A nanobody against a cysteine hydrolase

An arginine lies between a glutamate and an aspartate on a surface loop of the cysteine hydrolase from Candidatus Methanofastidiosa. This charged loop and a nearby strand form the site for a nanobody, the binder. All structures and outcomes here are computed predictions, and real binding may differ.

Target sequence: MERYTLLIINMLNDFVYGKSKYEYARGIIGPIGEISNFFREHKFPIIYLCDAHLKNNDREIKILGEHAIDGTEGARIIDDIVPREGDYVIKKRKYSGFYGTELDELLREMEMKNLVFSGLLTSLSIRHTVADAYYRNYNCIILTNACCDVKNDLHLKSVLYIRDYYGANAVSTMNFPRLYVDREGI

Starting binder: EVQLVESGGGLVQAGGSLRLSCAASGFTVGDYAMYWYRQAPGKQRVVVASIYTDGGTRYSNSVKGRFTISRDNAKNTVYLQMNSLKPEDTAVYYCARDSIVGGRYSQHWGQGTQVTVSS

Predicted starting complex, target first:
Amino acid sequence: MERYTLLIINMLNDFVYGKSKYEYARGIIGPIGEISNFFREHKFPIIYLCDAHLKNNDREIKILGEHAIDGTEGARIIDDIVPREGDYVIKKRKYSGFYGTELDELLREMEMKNLVFSGLLTSLSIRHTVADAYYRNYNCIILTNACCDVKNDLHLKSVLYIRDYYGANAVSTMNFPRLYVDREGI
Amino acid sequence: EVQLVESGGGLVQAGGSLRLSCAASGFTVGDYAMYWYRQAPGKQRVVVASIYTDGGTRYSNSVKGRFTISRDNAKNTVYLQMNSLKPEDTAVYYCARDSIVGGRYSQHWGQGTQVTVSS
Repeated sequence: MERYTLLIINMLNDFVYGKSKYEYARGIIGPIGEISNFFREHKFPIIYLCDAHLKNNDREIKILGEHAIDGTEGARIIDDIVPREGDYVIKKRKYSGFYGTELDELLREMEMKNLVFSGLLTSLSIRHTVADAYYRNYNCIILTNACCDVKNDLHLKSVLYIRDYYGANAVSTMNFPRLYVDREGI
Repeated sequence: EVQLVESGGGLVQAGGSLRLSCAASGFTVGDYAMYWYRQAPGKQRVVVASIYTDGGTRYSNSVKGRFTISRDNAKNTVYLQMNSLKPEDTAVYYCARDSIVGGRYSQHWGQGTQVTVSS
């Protein structure tokens, strides 16, 4: 039986509800919640990847402005999809969830090969995490209605880029269960 | 052993106030993010208020402006001051501590305290 890890990227108070919120971020909360329930029902791991910046050190703060400062409420996962017992939470200081984190080690310890992507932004943290996953020979699936960007066209362009250049499969949260998990019995 | 004991719940008229207390043992409340959750009948638990190690606080939209989370490190206790209570606030209220060890998310919960707001 194939196993899948759900990555929930940057669903943080600053990005969904704070003054730096992204317009389309609230629209992916529902789909993320639904697919998270499916993953928990199947005992598939869920990993939250969360920006946790050092205010005076991180170059990203100078480029994009102050956001998700470690230890602040803005860096906390939104209460709508708060982690459950047994989920994983990994802090990151760069776009990629692999860079300078324990993500690769954790995935290898769990013997996981299939990564399912949700959250924000499709063109930044998602894309760069997919790139690092590709370099490490993970199979990547992007949940098209559970990811967002600053604009819908940038989101769509980024999905196509990830599909075409990293070989990711693009699927909706409504179709993922049938196409990847519950297809036994055909 | 980590323990969280909620108290202060009860029956109150709409518009009234209650103060919930969460007495903690086995850890120092100032070293962890602390939460108040509530669970209405037939619904899942949701966060209503959070207090972080830096003293920052966050509230759900449904309680913002009416509820105040605070802590007293000397008493190792977290509080939830609930003002302008509404029937929709009726729930079991839980104090919770989360932690991340080796990436693994874990939660410790109290037993909960019932709050009932009559119209």

Numbering is sequential along each chain and follows no antibody scheme. The arginine is target R76, met by binder Y35, Y52 and D98, one from each of the loops CDR1, CDR2 and CDR3. Each round makes substitutions in the baseline, the best design so far, and is compared with it.

Round 1 makes R104W and Y105K in CDR3. Binder R104 rests on target G86 and Y88, hydrogen bonding to the latter. Binder Y105 lies against target P83, R84 and V89 and pairs its backbone with G86 and D87. The predicted outcome is a large loss of binding. No reliable pose emerges, though lysine is plausibly a poor replacement for the broad tyrosine ring.

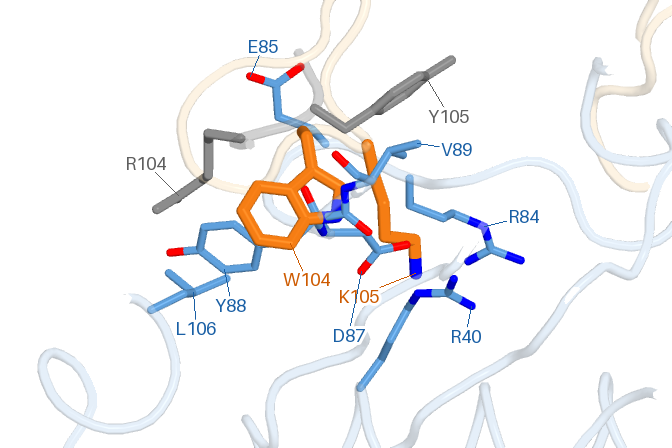
R104W and Y105K laid onto the baseline pose near target R84, Y88 and V89, with old side chains gray, new ones orange and target residues blue. Throughout, dashed lines are the polar contacts of just the one model drawn; some don't hold up in repeat predictions, and the text doesn't count them.

Round 2 removes two hydroxyls through Y52F and Y105F. Binder Y52 sits against target E73 and R76, while Y105 covers target P83, R84 and V89. Under this variant, interaction is expected to be disfavoured. Its placement is uncertain, and the cost cannot be assigned to either hydroxyl.

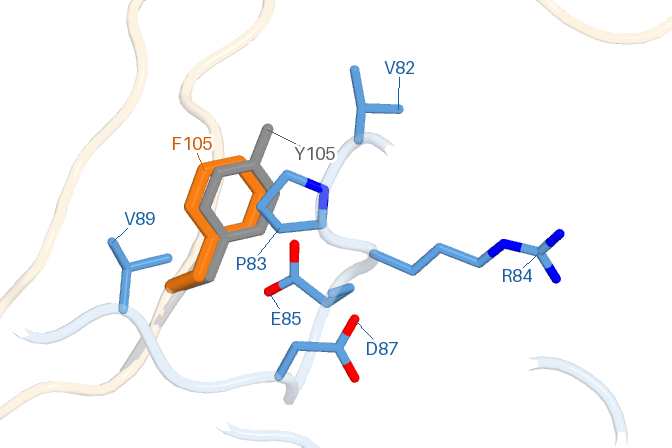
Y105F with target P83, R84 and V89.

Round 3 pairs A33T in CDR1 with G56F in CDR2, where the old residues only graze target R76 and E73, respectively. In this binder, the pair reduces predicted binding. Added bulk may crowd the target loop, but there is no dependable structure to show it.

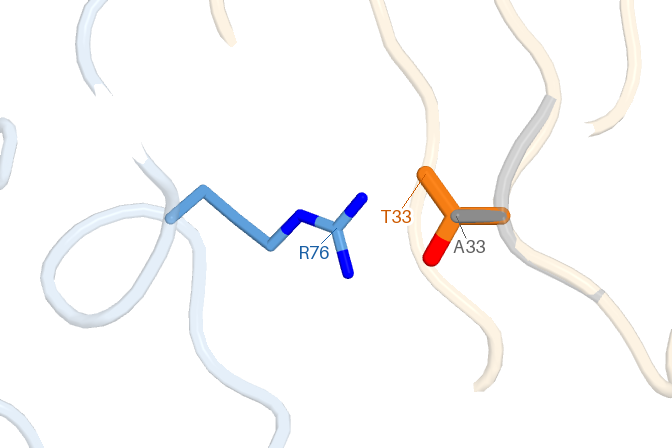
A33T laid onto the baseline pose beside target R76.

Round 4 makes D54Q in CDR2 and Q107R in CDR3. Binder D54 brushes target G71 and T72, and the backbone of Q107 hydrogen bonds to target E85. In their presence, modelled binding appears essentially unaffected, and neither is kept. Q54 packs against target G71 and T72 and bonds to the backbones of D70 and G71, while R107 retains the E85 bond. Extra contacts thus need not improve a design.

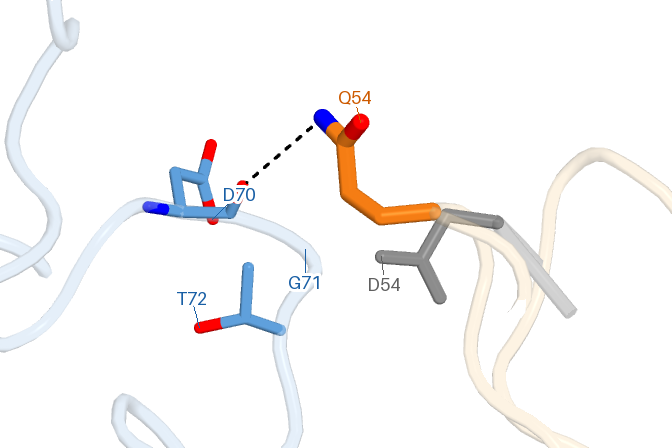
D54Q with target D70, G71 and T72.

Round 5 introduces R104Y and Q107W, replacing residues that hydrogen bond to target Y88 and E85, respectively. The computed outcome is a loss of binding. The new contacts are unresolved, but rigid rings may fit this acidic stretch less easily than flexible polar chains.

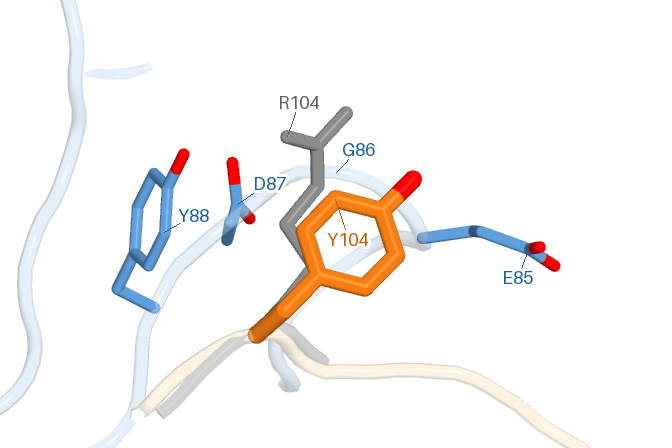
R104Y with target E85, G86, D87 and Y88.

Round 6 makes D98R and G103Q in CDR3. Binder D98 forms a salt bridge with target R76, and G103 pairs its backbone with target V89. Interaction is predicted to be strongly disfavoured, and the binder finds no clear position. Placing an arginine opposite R76 probably turns attraction into repulsion, although losing the glycine may also matter.

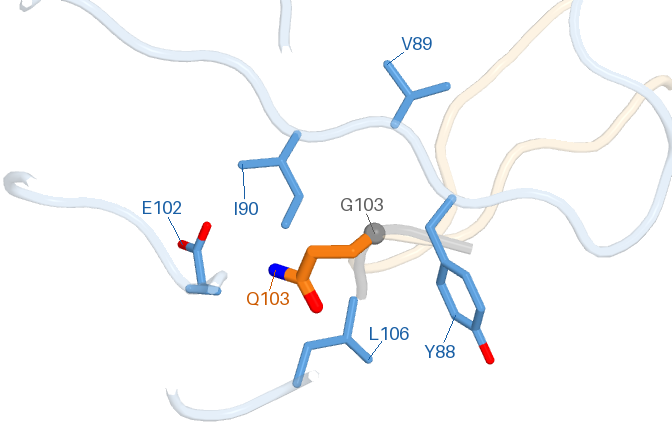
G103Q with target Y88, V89, E102 and L106.

Round 7 combines G103D and Y105E, at the residues whose backbones pair with target V89, G86 and D87. Together they sharply reduce predicted binding. With no trustworthy pose, the inference is that carboxylates sit badly near target E85 and D87 and cannot replace aromatic packing.

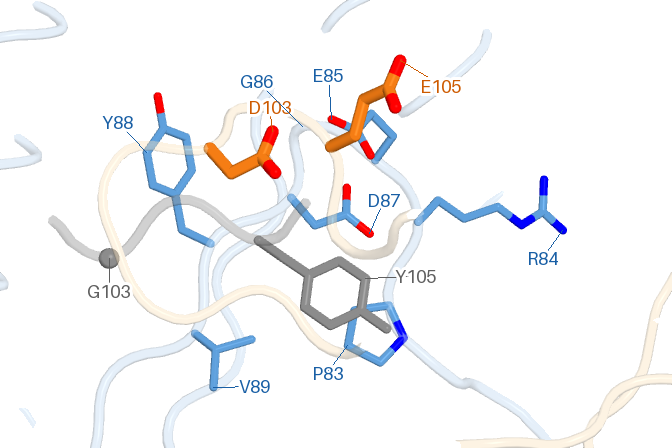
G103D and Y105E laid onto the baseline pose along target P83 to V89.

Round 8 makes Y52D and S106D. Binder Y52 leans on target E73 and R76, and S106 in CDR3 just reaches target E85. With these substitutions, modelled binding appears greatly diminished. The complex is poorly defined, but a ring is lost and each new aspartate could face a repelling target glutamate.

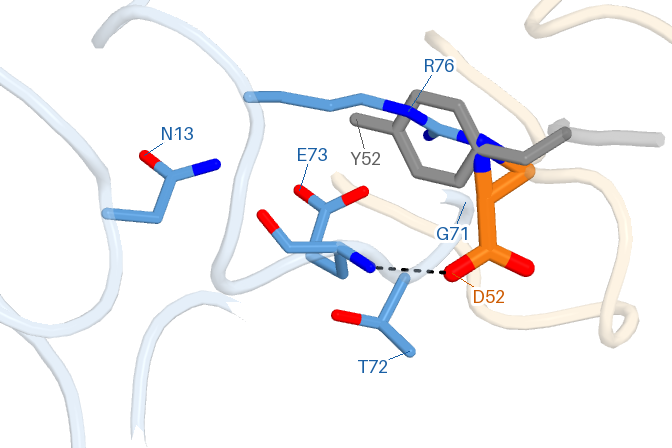
Y52D with target T72, E73 and R76.

Round 9 puts hydrophobic residues at the same positions, Y52L opposite target E73 and R76 and S106M beside target E85. The expected outcome is a large loss of binding. No convincing arrangement results. Hydrophobicity alone may be insufficient at position 52, since branched leucine lacks a flat face.

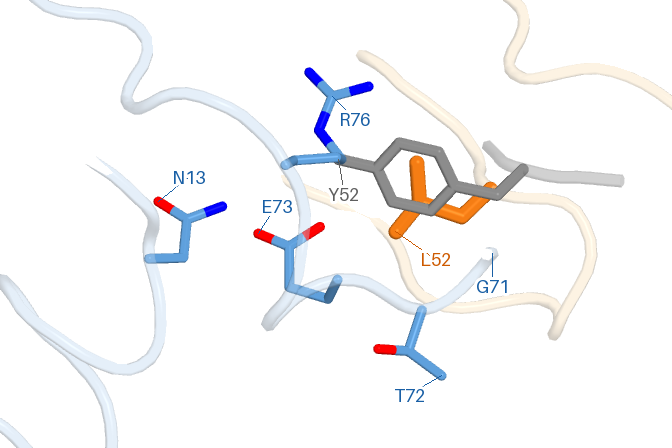
Y52L with target T72, E73 and R76.

Round 10 joins Y52F, at the ring touching target E73 and R76, to V101Y, at a CDR3 residue with no consistent target contact. Under this variant, interaction is predicted to be disfavoured. The pose is too uncertain to explain why, and either substitution could be responsible.

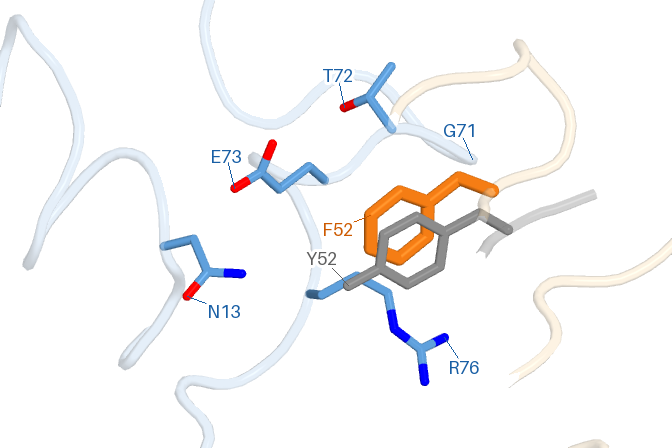
Y52F with target G71, T72, E73 and R76.

Round 11 makes Y52L and Y105P, replacing one ring against target E73 and R76 and another against target P83, R84 and V89. In this binder, they greatly reduce computed binding and leave no settled pose. Besides the lost packing, proline has no amide hydrogen and could disrupt the backbone pairing with target G86 and D87.

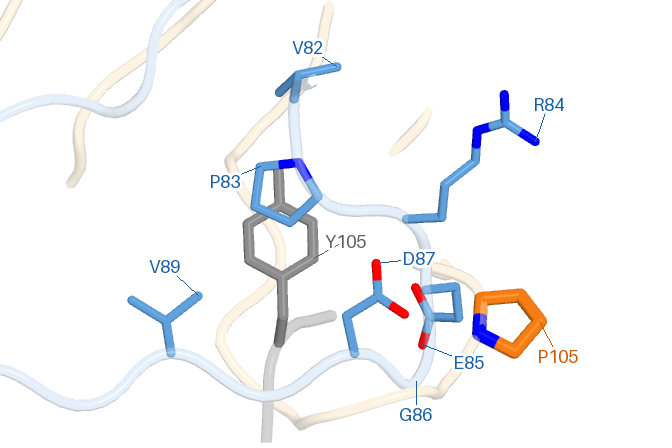
Y105P laid onto the baseline pose near target P83, G86, D87 and V89.

Round 12 makes R58Q alone, at a CDR2 residue lying against target E73. In its presence, predicted binding appears greatly diminished. Although Q58 cannot be placed reliably, the effect belongs to this one substitution. The likely cause is the removal of positive charge near target E73 and D79.

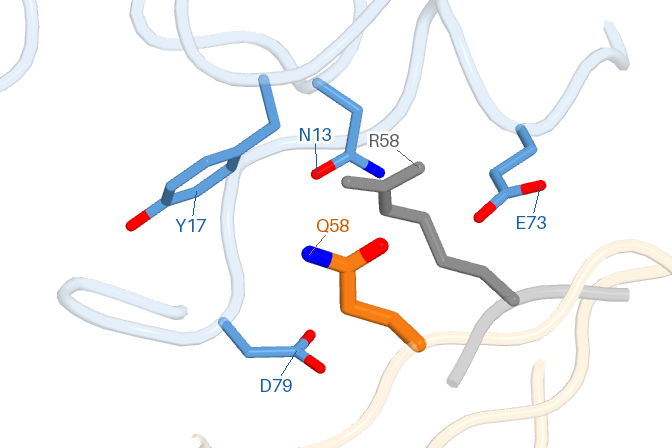
R58Q with target N13, Y17, E73 and D79.

Round 13 combines Y52W, at the contact with target E73 and R76, and Q107D, at the backbone bond to target E85. The predicted outcome is a large loss of binding. The geometry is undetermined, but tryptophan may be too large for its place, and aspartate may repel E85.

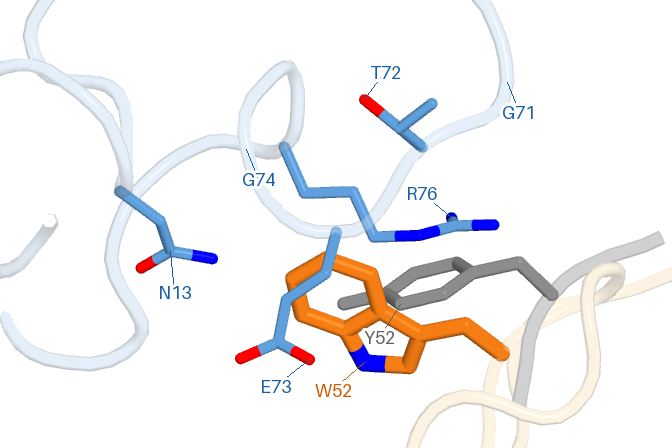
Y52W with target G71, E73, G74 and R76.

Round 14 makes Q107I alone, at the residue whose backbone bonds to target E85. Under this variant, interaction is expected to be favoured, and it becomes the baseline. I107 keeps the bond, while elsewhere binder Y52 gains a hydrogen bond to target D79 and binder D54 settles against target E73. The local contacts do not explain the gain. Isoleucine favours an extended backbone and may help steady CDR3.

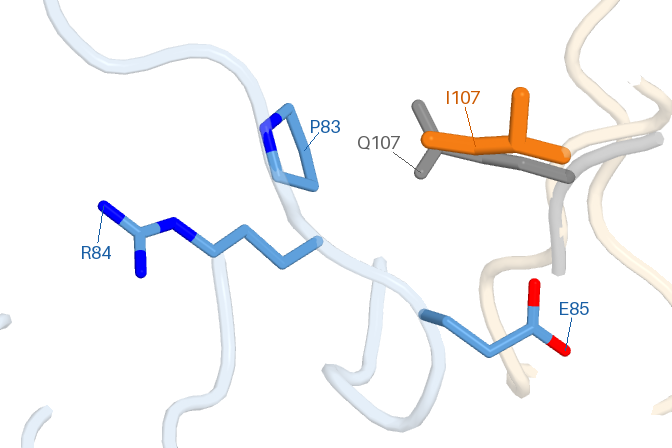
Q107I with target P83, R84 and E85.

Round 15 makes A33P and Y52F. Binder A33 skims target R76, while Y52 meets target E73 and R76 and now bonds to D79. The pair boosts predicted binding and is carried forward with Q107I. P33 rests on target G71, and F52 spreads across G71, T72, E73 and R76. Binder T53 gains packing and a backbone bond with target G71, and binder Y35 closes against R76. In exchange, binder position 52, V47 and S50 lose their contacts with target D79, and D54 loses a bond to the backbone of target E73.

The binder seems to shift toward the glycine of the target loop. Since Y52F accompanies losses in rounds 2 and 10, its effect may depend on its partners, or the gain may come from proline.

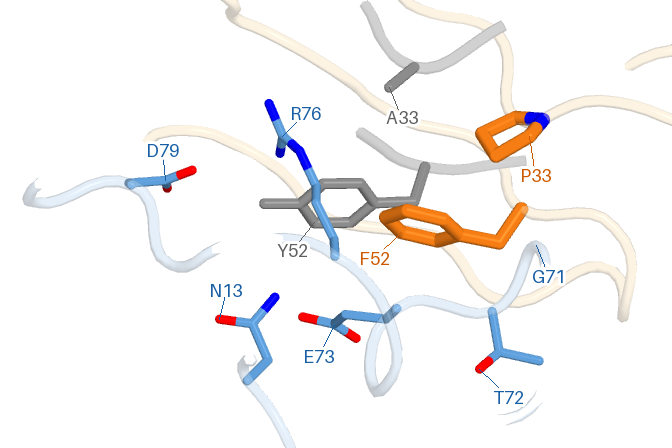
A33P and Y52F with target G71, T72, E73, R76 and D79.

Round 16 restores a hydroxyl with F52Y and enlarges a ring with Y105W. Binder F52 spans target G71 to E73 and R76, and Y105 covers target P83, R84 and V89. Modelled binding appears about the same, so the baseline stands. Y52 packs only against target T72 and E73. W105 adds contact with target E85 and keeps the backbone bond to D87, but loses that to G86. Both rings seem tolerated here, although opposing effects could cancel.

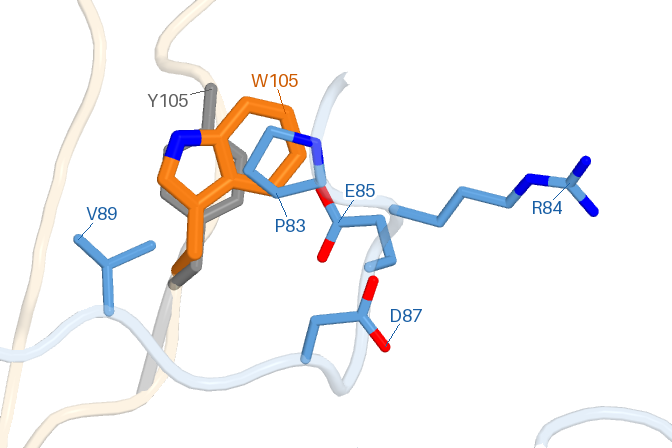
Y105W with target P83, R84, E85, D87 and V89.

Round 17 makes S50N and Y105G. Binder S50 in CDR2 now has no lasting target contact, whereas Y105 lies across target P83, R84 and V89. The computed outcome is a large loss of binding, with no well-defined complex. Glycine removes the ring and probably loosens the paired backbone, though a contribution from N50 cannot be excluded.

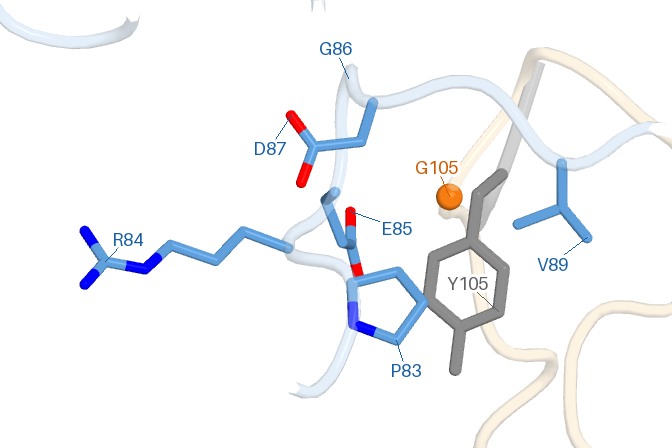
Y105G laid onto the baseline pose near target P83, R84 and V89.

Round 18 makes R58K and G102R. In this baseline, binder R58 lies against target E73, forms salt bridges with E73 and D79, and hydrogen bonds to N13. Binder G102 in CDR3 lightly touches target Y88 and L106. Interaction is predicted to be favoured, and both substitutions are kept. K58 preserves the packing and salt bridges without the N13 bond, R102 remains in only glancing contact, and binder S106 gains packing against target E85. Set beside R58Q, this suggests that charge is what position 58 needs, but the contacts do not reveal which substitution brings the gain.

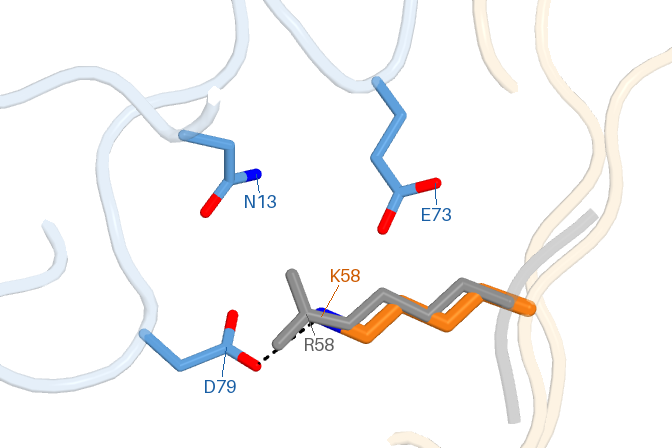
R58K with target N13, E73 and D79.

The best design overall carries A33P, Y52F, R58K, G102R and Q107I, and its predicted binding is far better than that of the starting nanobody.

Final binder: EVQLVESGGGLVQAGGSLRLSCAASGFTVGDYPMYWYRQAPGKQRVVVASIFTDGGTKYSNSVKGRFTISRDNAKNTVYLQMNSLKPEDTAVYYCARDSIVRGRYSIHWGQGTQVTVSS

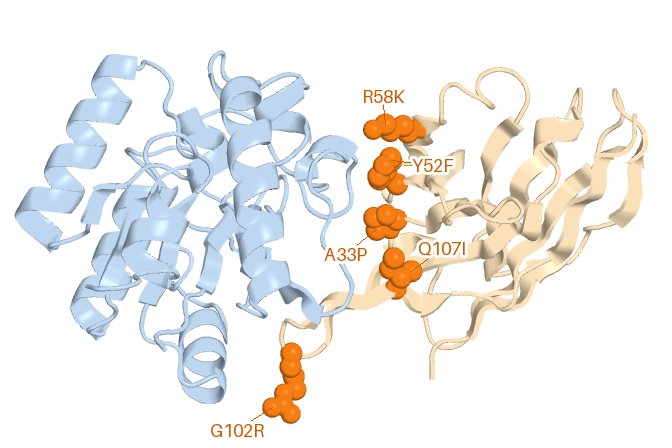
The whole final complex, with the target pale blue, the binder pale orange and the side chains that differ from the start as orange spheres.

At the target's charged loop, the predictions favour complementary charges around an aromatic ring. Binder position 58 calls for a positive side chain facing target E73 and D79, while binder D98 and Y35 hold target R76. Phenylalanine or tyrosine suits position 52, and phenylalanine together with P33 brings the binder, including the backbone of T53, against target G71.

Along the target strand, the predictions favour backbone pairing through binder G103 and Y105, with an aromatic ring at 105 covering target P83, R84 and V89. Binder I100 against target V89 and binder R104 against target Y88 complete this contact. Isoleucine is favoured at binder position 107, probably indirectly, since it is not among the final design's steady contacts.

The changes to avoid are loss of positive charge at binder position 58, charge reversal at 98, nonaromatic residues at 52 or 105, tryptophan at 52, rings at 104, replacement of G103, and new acidic groups facing target E73, E85 or D87. Only the first rests on an isolated substitution, and the others are inferred from pairs predicted to weaken binding.